Interviewer: What is the target?

Designer: A YhcH/YjgK/YiaL family protein from Lactobacillaceae, paired here with a helical minibinder of 66 residues.

Interviewer: Here is the target's sequence: MFISNKSDSTATFLSNIPALKPVFDFLKNTDLSSLELGKHDISAGIFANVQEYDTKEEKLGRWESHKKYIDFQYIISGQERIKTTSNSKLTLKDDELDKKDALYYEKYQGSTSLIELHQDDFGVFLPEDAHEACLNLDSVSHVKKAVIKIPYSLLF

And the starting binder's: SRARAMKFFQEMMQTLFAMYAKSQAAKEKGEEEEEEKKENLISEEEFMRLYQQMMRMFQSPMAAQQ

Computed backbone of the complex, before any changes:
Amino acid sequence: MFISNKSDSTATFLSNIPALKPVFDFLKNTDLSSLELGKHDISAGIFANVQEYDTKEEKLGRWESHKKYIDFQYIISGQERIKTTSNSKLTLKDDELDKKDALYYEKYQGSTSLIELHQDDFGVFLPEDAHEACLNLDSVSHVKKAVIKIPYSLLF
Amino acid sequence: SRARAMKFFQEMMQTLFAMYAKSQAAKEKGEEEEEEKKENLISEEEFMRLYQQMMRMFQSPMAAQQ
């Protein structure tokens, strides 16, 4: 799992990795503020899902993880909280791998990492990095986000 | 695949060490005042943090076995 900002050393490091360069080229070369909602193909099976939504209270959140794709979640505007923990700590509730590449988990009251993402922050979530995203920080925020899906088989 | 995971690990390690080596060479020459060079440079602390993150990522059975 990586948590960074587009201007931080972690982002610079990741951008210089040949297999990840297409992701960072897309982010650099696209006018993100005007980017249309929906799916955008990048290369080699990598694509972006561009979404807009209002954040929600944690009680409405849902724990999930993915198996086929790695999530690169980039905040274009707004801010949100993401809770994360190892999926090994969670109890599987719904298996939707075939339909959505998603595993959904029961609510979890144990220890978690709390992540705040603001504009131009991003998180990289591997299959083991379960997350409950789109949560309010202090109050509701309107978020525009690019969820870039990187095929796991492309890297592993 | 193990082979693909190993290749990705090697690319990440080579990238990290190349950035650090470039930072040390620039520091010895006193050429790190440019903004672009500054953005491509990493401190020893940043290097160690990223190195430990990568070692942890590739120690996972799931990350090593696709």
């Amino acid at each position: 799992m990586f948590i960074s900002n587009k201007s931080d050393s972690t982002a610079t490091f990741l951008s210089n990795i040949p297999a990840l360069k297409p992701v960072f080229d897309f982010l650099k070369n696209t006018d993100l503020s005007s980017l249309e909602l929906g799916k955008h193909d990048i290369s080699a099976g990598i694509f972006a899902n561009v979404q807009e939504y209002d954040t929600k209270e944690e009680k409405l959140g849902r724990w999930e993880s993915h198996k086929k794709y790695i999530d690169f979640q980039y905040i274009i505007s707004g801010q949100e909280r993401i809770k994360t923990t190892s999926n090994s700590k969670l109890t599987l509730k719904d298996d939707e791998l075939d339909k959505k590449d998603a595993l959904y988990y029961e609510k979890y009251q144990g220890s978690t990492s709390l992540i705040e993402l603001h504009q131009d922050d991003f998180g990289v979530f591997l299959p083991e990095d379960a997350h409950e995203a789109c949560l309010n920080l202090d109050s509701v925020s309107h978020v525009k986000k690019a969820v870039i899906k990187i095929p796991y088989s492309l890297l592993f | 695949s193990r082979a693909r995971a190993m290749k990705f690990f090697q690319e990440m390690m080579q990238t990290l060490f190349a950035m650090y080596a470039k930072s040390q060479a620039a520091k010895e020459k006193g050429e790190e005042e440019e903004e672009e060079k500054k953005e491509n440079l990493i401190s020893e602390e940043e290097f160690m943090r990223l190195y430990q993150q990568m070692m942890r990522m590739f120690q996972s059975p799931m990350a090593a076995q696709q």

Where is the site?

Designer: It combines the target's two ends: an early stretch including Phe2, Phe13 and Ile17, and the tail around Leu155 and Phe156. The binder meets it mainly with helices 1 and 3. All structures and binding effects here are computed estimates that await experimental confirmation. Each mutant changes the binder and is compared with the template, the best design so far.

Interviewer: Any binding penalty from Thr15Asn with Glu39Gln?

Designer: Yes, a predicted penalty. In helix 1, Thr15 lies against the target's Phe13, Asn16 and Ile17. Asparagine gains a backbone hydrogen bond to Asn16 but loses Ile17, perhaps a poor trade on a greasy patch. Gln39, in helix 2, keeps the backbone bond to target Thr12. Either change could be responsible.

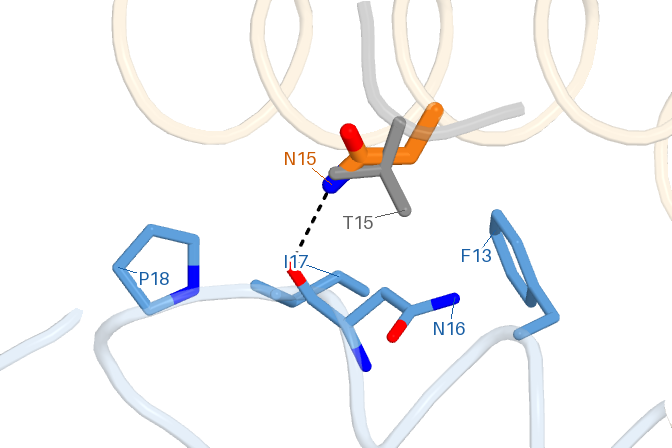
Thr15Asn beside target Phe13, Asn16 and Ile17, with the old side chain gray, the new one orange and target residues blue. Dashes in these pictures mark polar contacts in a single prediction; a bond that most other predictions lack is treated as absent in the text.

Interviewer: Are Met19Trp, Glu46Thr and Met57Trp likely to strengthen binding?

Designer: No, they're predicted to be neutral. The larger rings extend their reach, Trp19 to target Ser9 and Trp57 to target Val124. But the shorter Thr46 gives up glutamate's hydrogen bond to Ser9, so gains and losses may cancel.

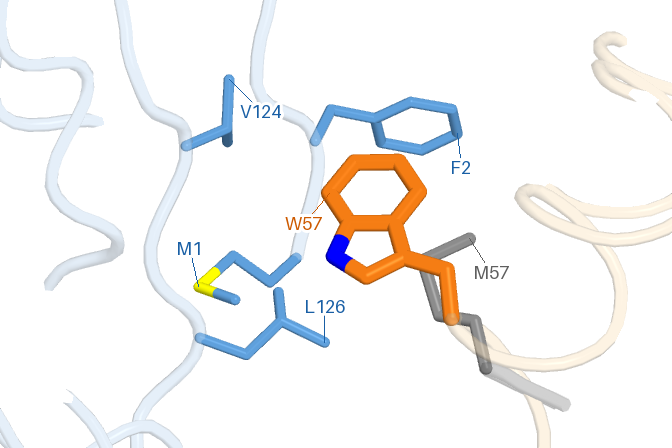
Met57Trp with target Phe2, Val124 and Leu126.

Interviewer: Do Leu16Met, Met19Thr and Gln53Leu do anything to binding at all?

Designer: Yes, they weaken it sharply in the prediction, leaving no reliable bound arrangement. In the template, Leu16 and Met19 cover target Phe13, while Gln53 hydrogen-bonds to the backbone of target Met1. With no new contacts to inspect, I can't single out a cause.

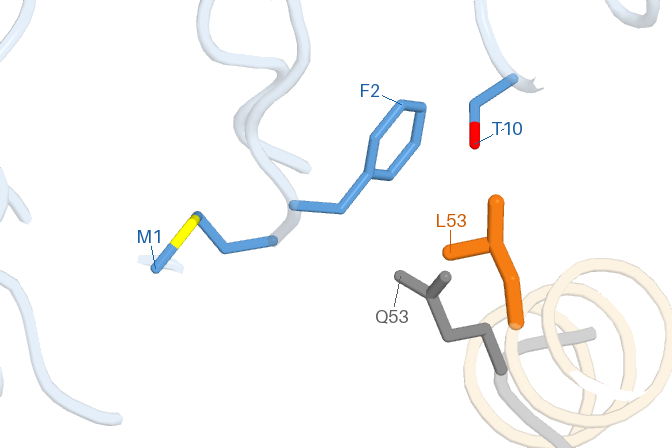
Gln53Leu near target Met1, Phe2 and Thr10.

Interviewer: Is there a penalty for Arg49Leu with Ala63Ile?

Designer: None is predicted, and no bonus either. Leucine can't make Arg49's hydrogen bond to target Thr10, and position 63 has no lasting contact before or after. That bond seems dispensable here.

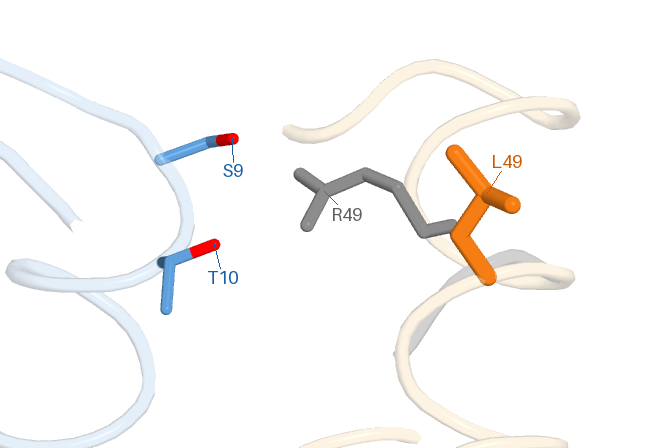
Arg49Leu near target Ser9 and Thr10.

Interviewer: Are Phe8Leu, Leu50Phe and Phe58Leu likely to help?

Designer: No, they're expected to weaken binding greatly, and the binder has no dependable placement. The template's Phe8 spans target Ile17 through to Leu155 and Phe156, Leu50 rests on target Thr10 and Phe13, and Phe58 meets target Phe156. All stay hydrophobic, so shape may be the trouble.

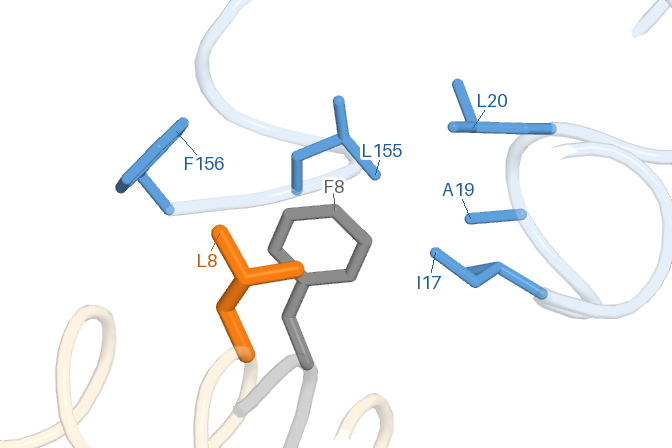
Phe8Leu among target Ile17, Leu20, Leu155 and Phe156.

Interviewer: Do Asn40Gln, Met57Ile and Pro61Ala have any effect?

Designer: Yes, they strengthen predicted binding, and this mutant becomes the template. Ile57 keeps methionine's contacts with target Phe2 and Leu126 and adds Phe156. Ala61 also reaches that ring, which proline didn't, while the binder's Phe58 leaves it. Alanine suits a helix better, too. Position 40 only grazes target Thr12 either way, and the binder's Ser60 gains a hydrogen bond to target Glu128. I suspect the repacking around Phe156 helps, though no change is isolated.

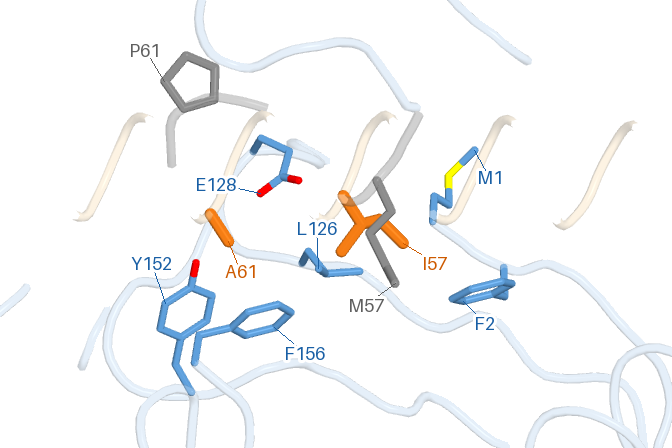
Met57Ile and Pro61Ala with target Phe2, Leu126 and Phe156.

Interviewer: Any cost to Arg4Lys, Thr15Val and Ser60Arg?

Designer: No predicted cost, and no gain. Lys4 keeps arginine's hydrogen bond to the backbone of target Ser153 but loses target Leu154. Val15 touches what threonine did. Arg60 replaces serine's hydrogen bond with salt bridges to target Glu128 and Asp129, without any net benefit to the mutant.

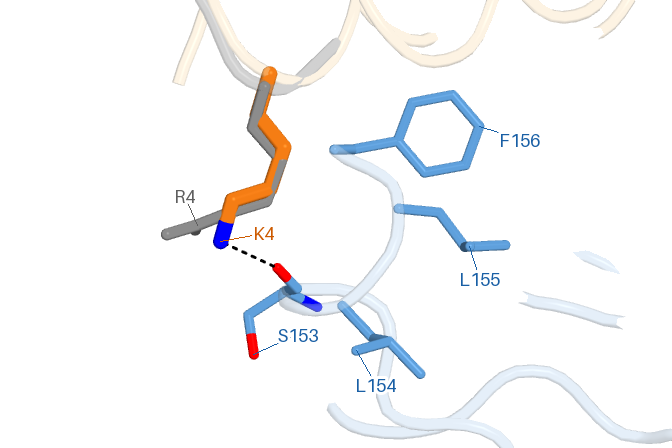
Arg4Lys beside target Ser153, Leu154, Leu155 and Phe156.

Interviewer: Should Arg4Lys, Glu11Arg and Leu50Phe strengthen binding?

Designer: No, the prediction is far weaker binding, with no trustworthy complex. In the template, Arg4 holds the target's tail, Glu11 touches target Pro18, and Leu50 meets target Phe2 and Phe13. Both mutants with Phe50 lose their placement, so that ring may be too bulky, though it never appears alone.

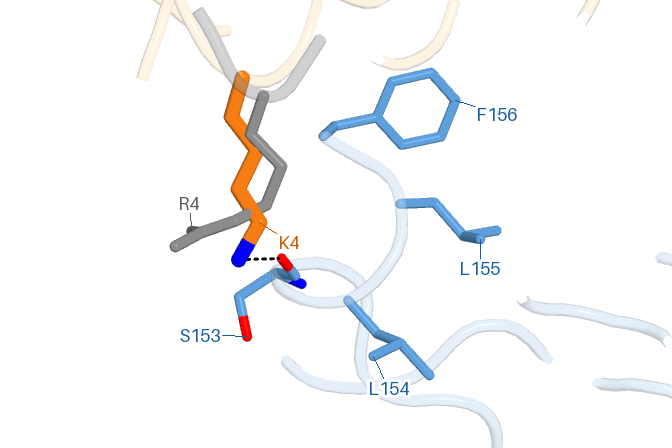
Arg4Lys at the target's tail, Ser153 to Phe156.

Interviewer: Do Thr15Val and Gln53Leu make a difference?

Designer: Yes, they strengthen modelled binding, and both enter the template. Val15 swaps a hydroxyl for a methyl against target Phe13, Asn16 and Ile17. Leu53 surrenders the hydrogen bond to target Met1 but stays on Phe2. Both plausibly match these oily surfaces better. The binder's Arg49 also gains a salt bridge to target Asp8. Evidently Leu53 alone doesn't account for the earlier collapse with Met16 and Thr19.

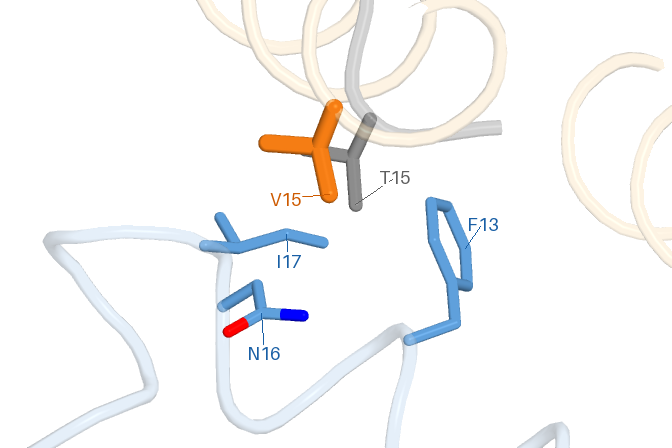
Thr15Val against target Phe13, Asn16 and Ile17.

Interviewer: Any binding penalty from Leu16Ala, Glu39Lys and Ser60Arg?

Designer: Yes, a computed penalty. Ala16 still touches target Phe13, but with much less side chain to cover it. Position 39 only brushes target Thr12, before and after. Arg60 bridges to target Glu128 and Asp129, while the binder's Arg49 loses its links to target Asp8 and Ser9.

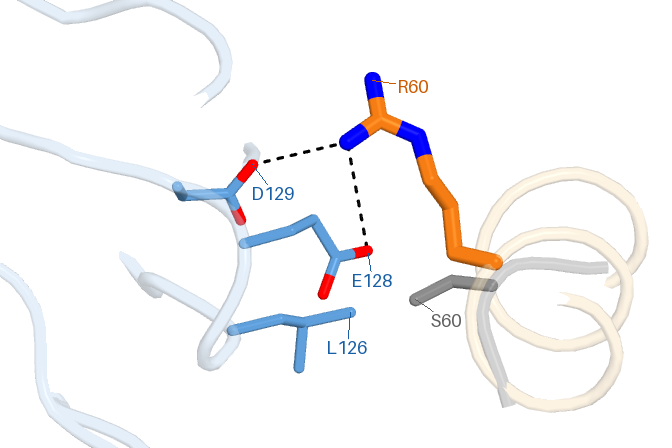
Ser60Arg near target Leu126, Glu128 and Asp129.

Interviewer: Is Arg4Lys with Leu50His likely to improve things?

Designer: No, it's predicted to weaken binding. Lys4 keeps its hold on the target's tail and adds Leu154. His50 stays on target Thr10 and Phe13 and gains a hydrogen bond to Ser9, but the binder's Met12 slips off Phe13. A polar ring may disturb the packing there.

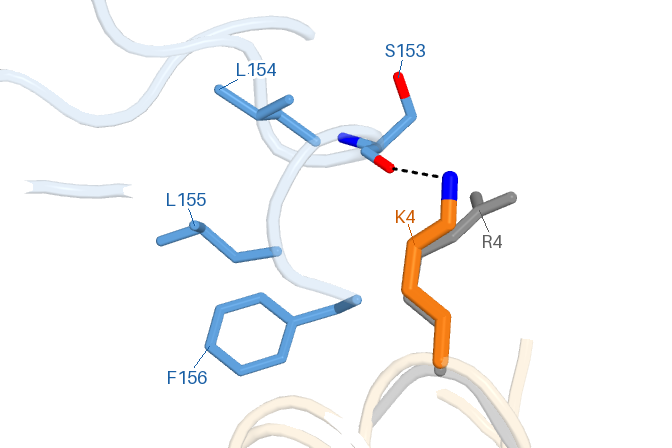
Arg4Lys alongside target Ser153, Leu155 and Phe156.

Interviewer: Do Arg4Lys, Leu50His and Ser60Arg together affect binding?

Designer: Yes, predicted binding is weaker again. Lys4 matches arginine's contacts, His50 bonds to both the backbone and side chain of target Ser9, and Arg60 pairs with target Glu128 and Asp129. The binder's Met12 still loses target Phe13, and the extra polar links don't rescue the pair.

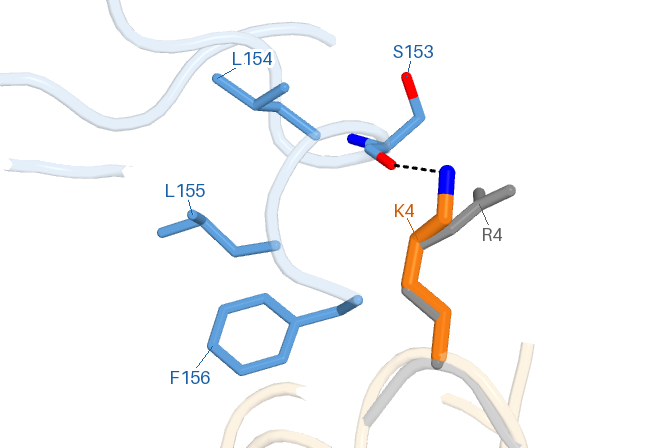
Arg4Lys with target Ser153, Leu154, Leu155 and Phe156.

Interviewer: Any penalty from Leu50His with Phe58His?

Designer: None predicted, nor a bonus. His50 again bonds to target Ser9, and the binder's Met12 again leaves target Phe13. Position 58 makes no stable contact as either residue. So His50 can be tolerated, and the contacts don't really explain why it is here.

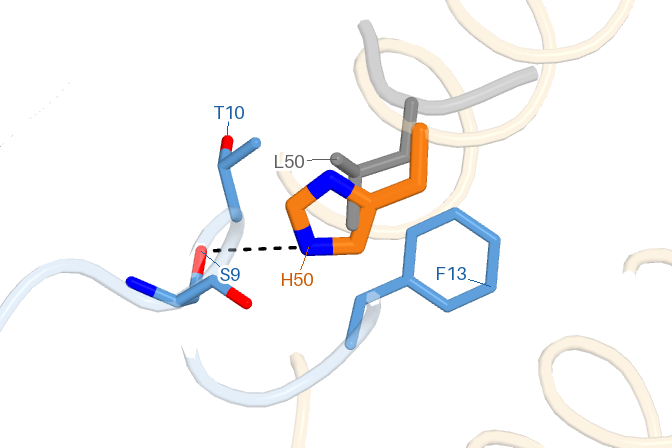
Leu50His beside target Ser9, Thr10 and Phe13.

Interviewer: Are Leu50His, Ile57Leu and Ser60Arg likely to tighten binding?

Designer: No, they're expected to loosen it. His50 and Arg60 make their familiar polar contacts. In this template Ile57 touches only target Phe156, whereas leucine, branching farther from the backbone, meets target Phe2 instead. Leaving Phe156 may contribute to the loss.

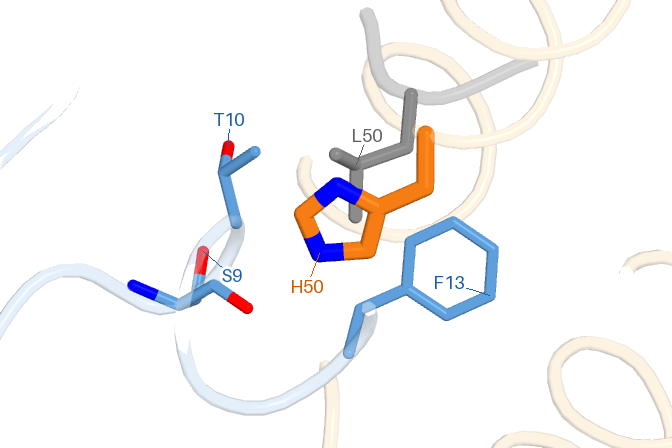
Leu50His with target Ser9, Thr10 and Phe13.

Interviewer: Does Phe8Leu with Leu50His do anything?

Designer: Yes, it greatly weakens predicted binding. Leu8 keeps target Leu155 and Phe156 but no longer reaches Ile17, and the binder's Ala5 comes off Phe156. His50 adds its bond to target Ser9. Disturbing the packing of both helices at once may be too much.

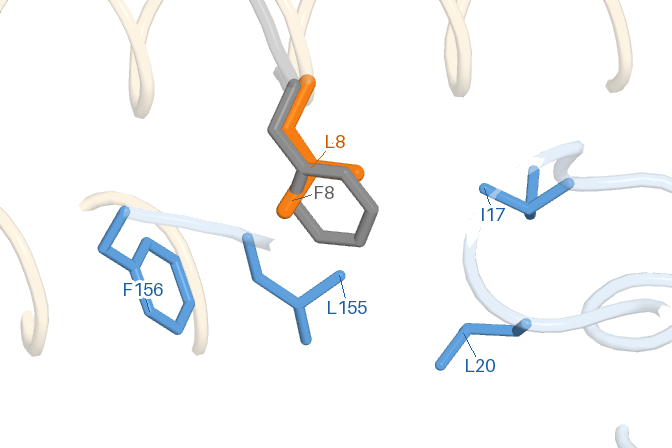
Phe8Leu near target Ile17, Leu155 and Phe156.

Interviewer: Is there a cost to Leu16Ala with Ser60Arg?

Designer: Yes, a predicted cost, even with the binder's Glu39 untouched. Arg60 makes its salt bridges, but the binder's Arg49 loses target Asp8, and its Ala5 loses target Phe156. I suspect alanine's thinner cover of target Phe13, since Arg60 also appears in a neutral mutant, but that's an inference.

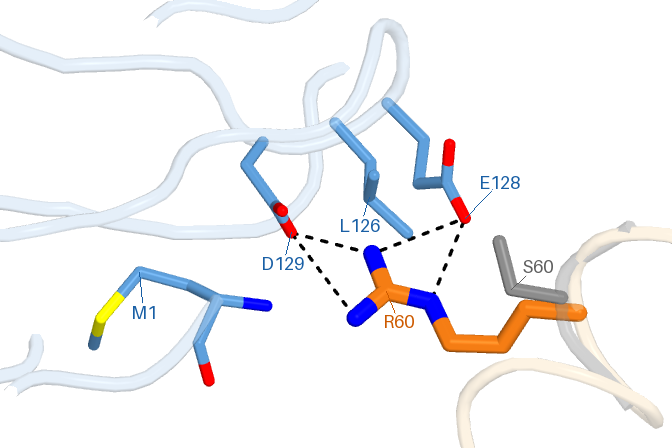
Ser60Arg beside target Glu128 and Asp129.

Interviewer: Should Phe8Leu with Arg56Gln strengthen binding?

Designer: No, the prediction is neutral. Leu8 again loses target Ile17, while Gln56 preserves arginine's hydrogen bond to the backbone of target Met1. So the smaller residue at position 8 can be accommodated, and the large losses seem to depend on the changes accompanying it.

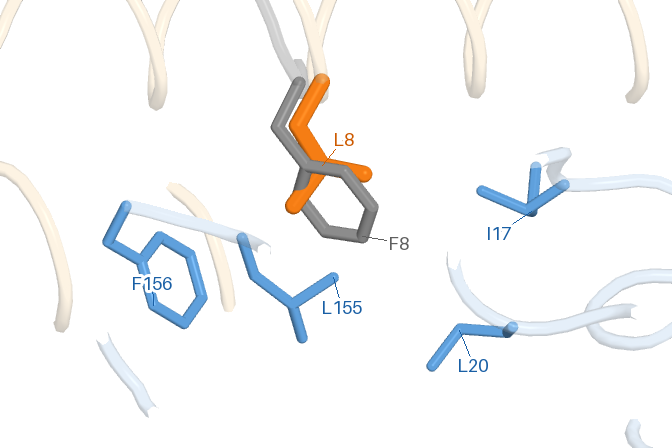
Phe8Leu with target Ile17, Leu20, Leu155 and Phe156.

Interviewer: Do Arg4Lys, Ser43Thr and Leu50His alter binding at all?

Designer: Yes, they weaken it in the prediction. Lys4 keeps arginine's contacts, and position 43, in a loop, has no persistent contact either way. His50 bonds to target Ser9 while the binder's Met12 leaves target Phe13, as in the other mutants pairing Lys4 with His50.

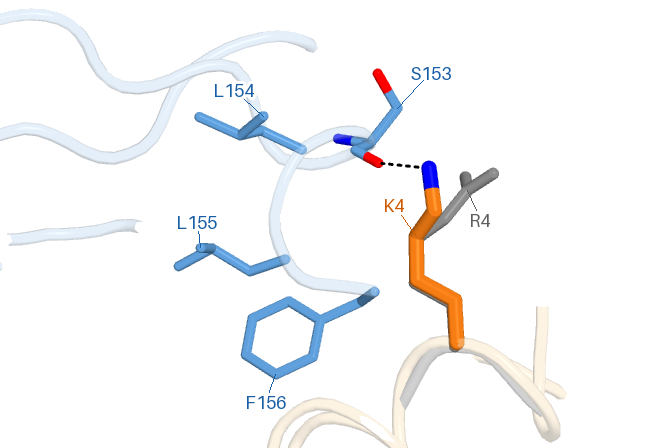
Arg4Lys next to target Ser153, Leu155 and Phe156.

Interviewer: Which design comes out best?

Designer: The template carrying Thr15Val, Asn40Gln, Gln53Leu, Met57Ile and Pro61Ala. It's predicted to bind better than the starting design, with a confidently modelled interface.

Its sequence is: SRARAMKFFQEMMQVLFAMYAKSQAAKEKGEEEEEEKKEQLISEEEFMRLYQLMMRIFQSAMAAQQ

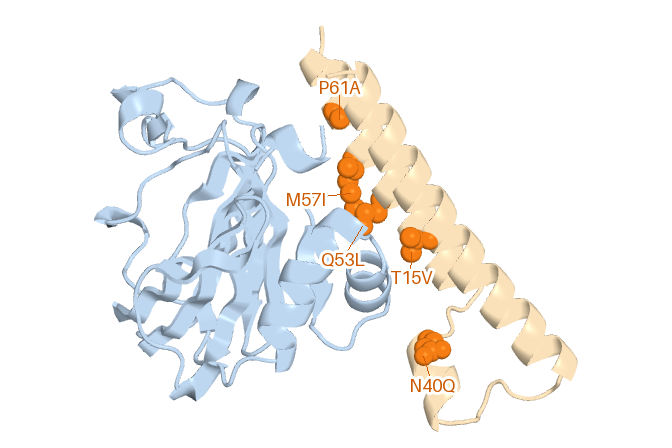
The final complex, target pale blue and binder pale orange, with side chains that differ from the start as orange spheres.

Interviewer: What does this target want from a binder?

Designer: The predictions favor well-fitted hydrophobic side chains around its exposed phenylalanines. Target Phe13 is covered by the binder's Met12, Val15, Leu16, Met19, Leu50 and Met54. Target Phe156 takes the binder's Ala5, Phe8, Ile57 and Ala61, with Phe8 also spanning to target Ile17. Target Phe2 takes the binder's Leu53.

Polar groups sit around that core. The binder's Arg4 and Arg56 bond to the backbone at target Ser153 and Met1, its Arg49 pairs with target Asp8, and its Ser60 bonds to target Glu128.

Interviewer: And what should one avoid?

Designer: The predictions argue against phenylalanine at binder position 50, and usually histidine too, especially when position 8 also shrinks. They also disfavor the mutants with alanine at 16 or asparagine at 15, and show no gain from extra salt bridges at 60. These changes all come in combinations, so individual blame is uncertain, but the predictions favor keeping close nonpolar packing over adding polar bonds at its expense.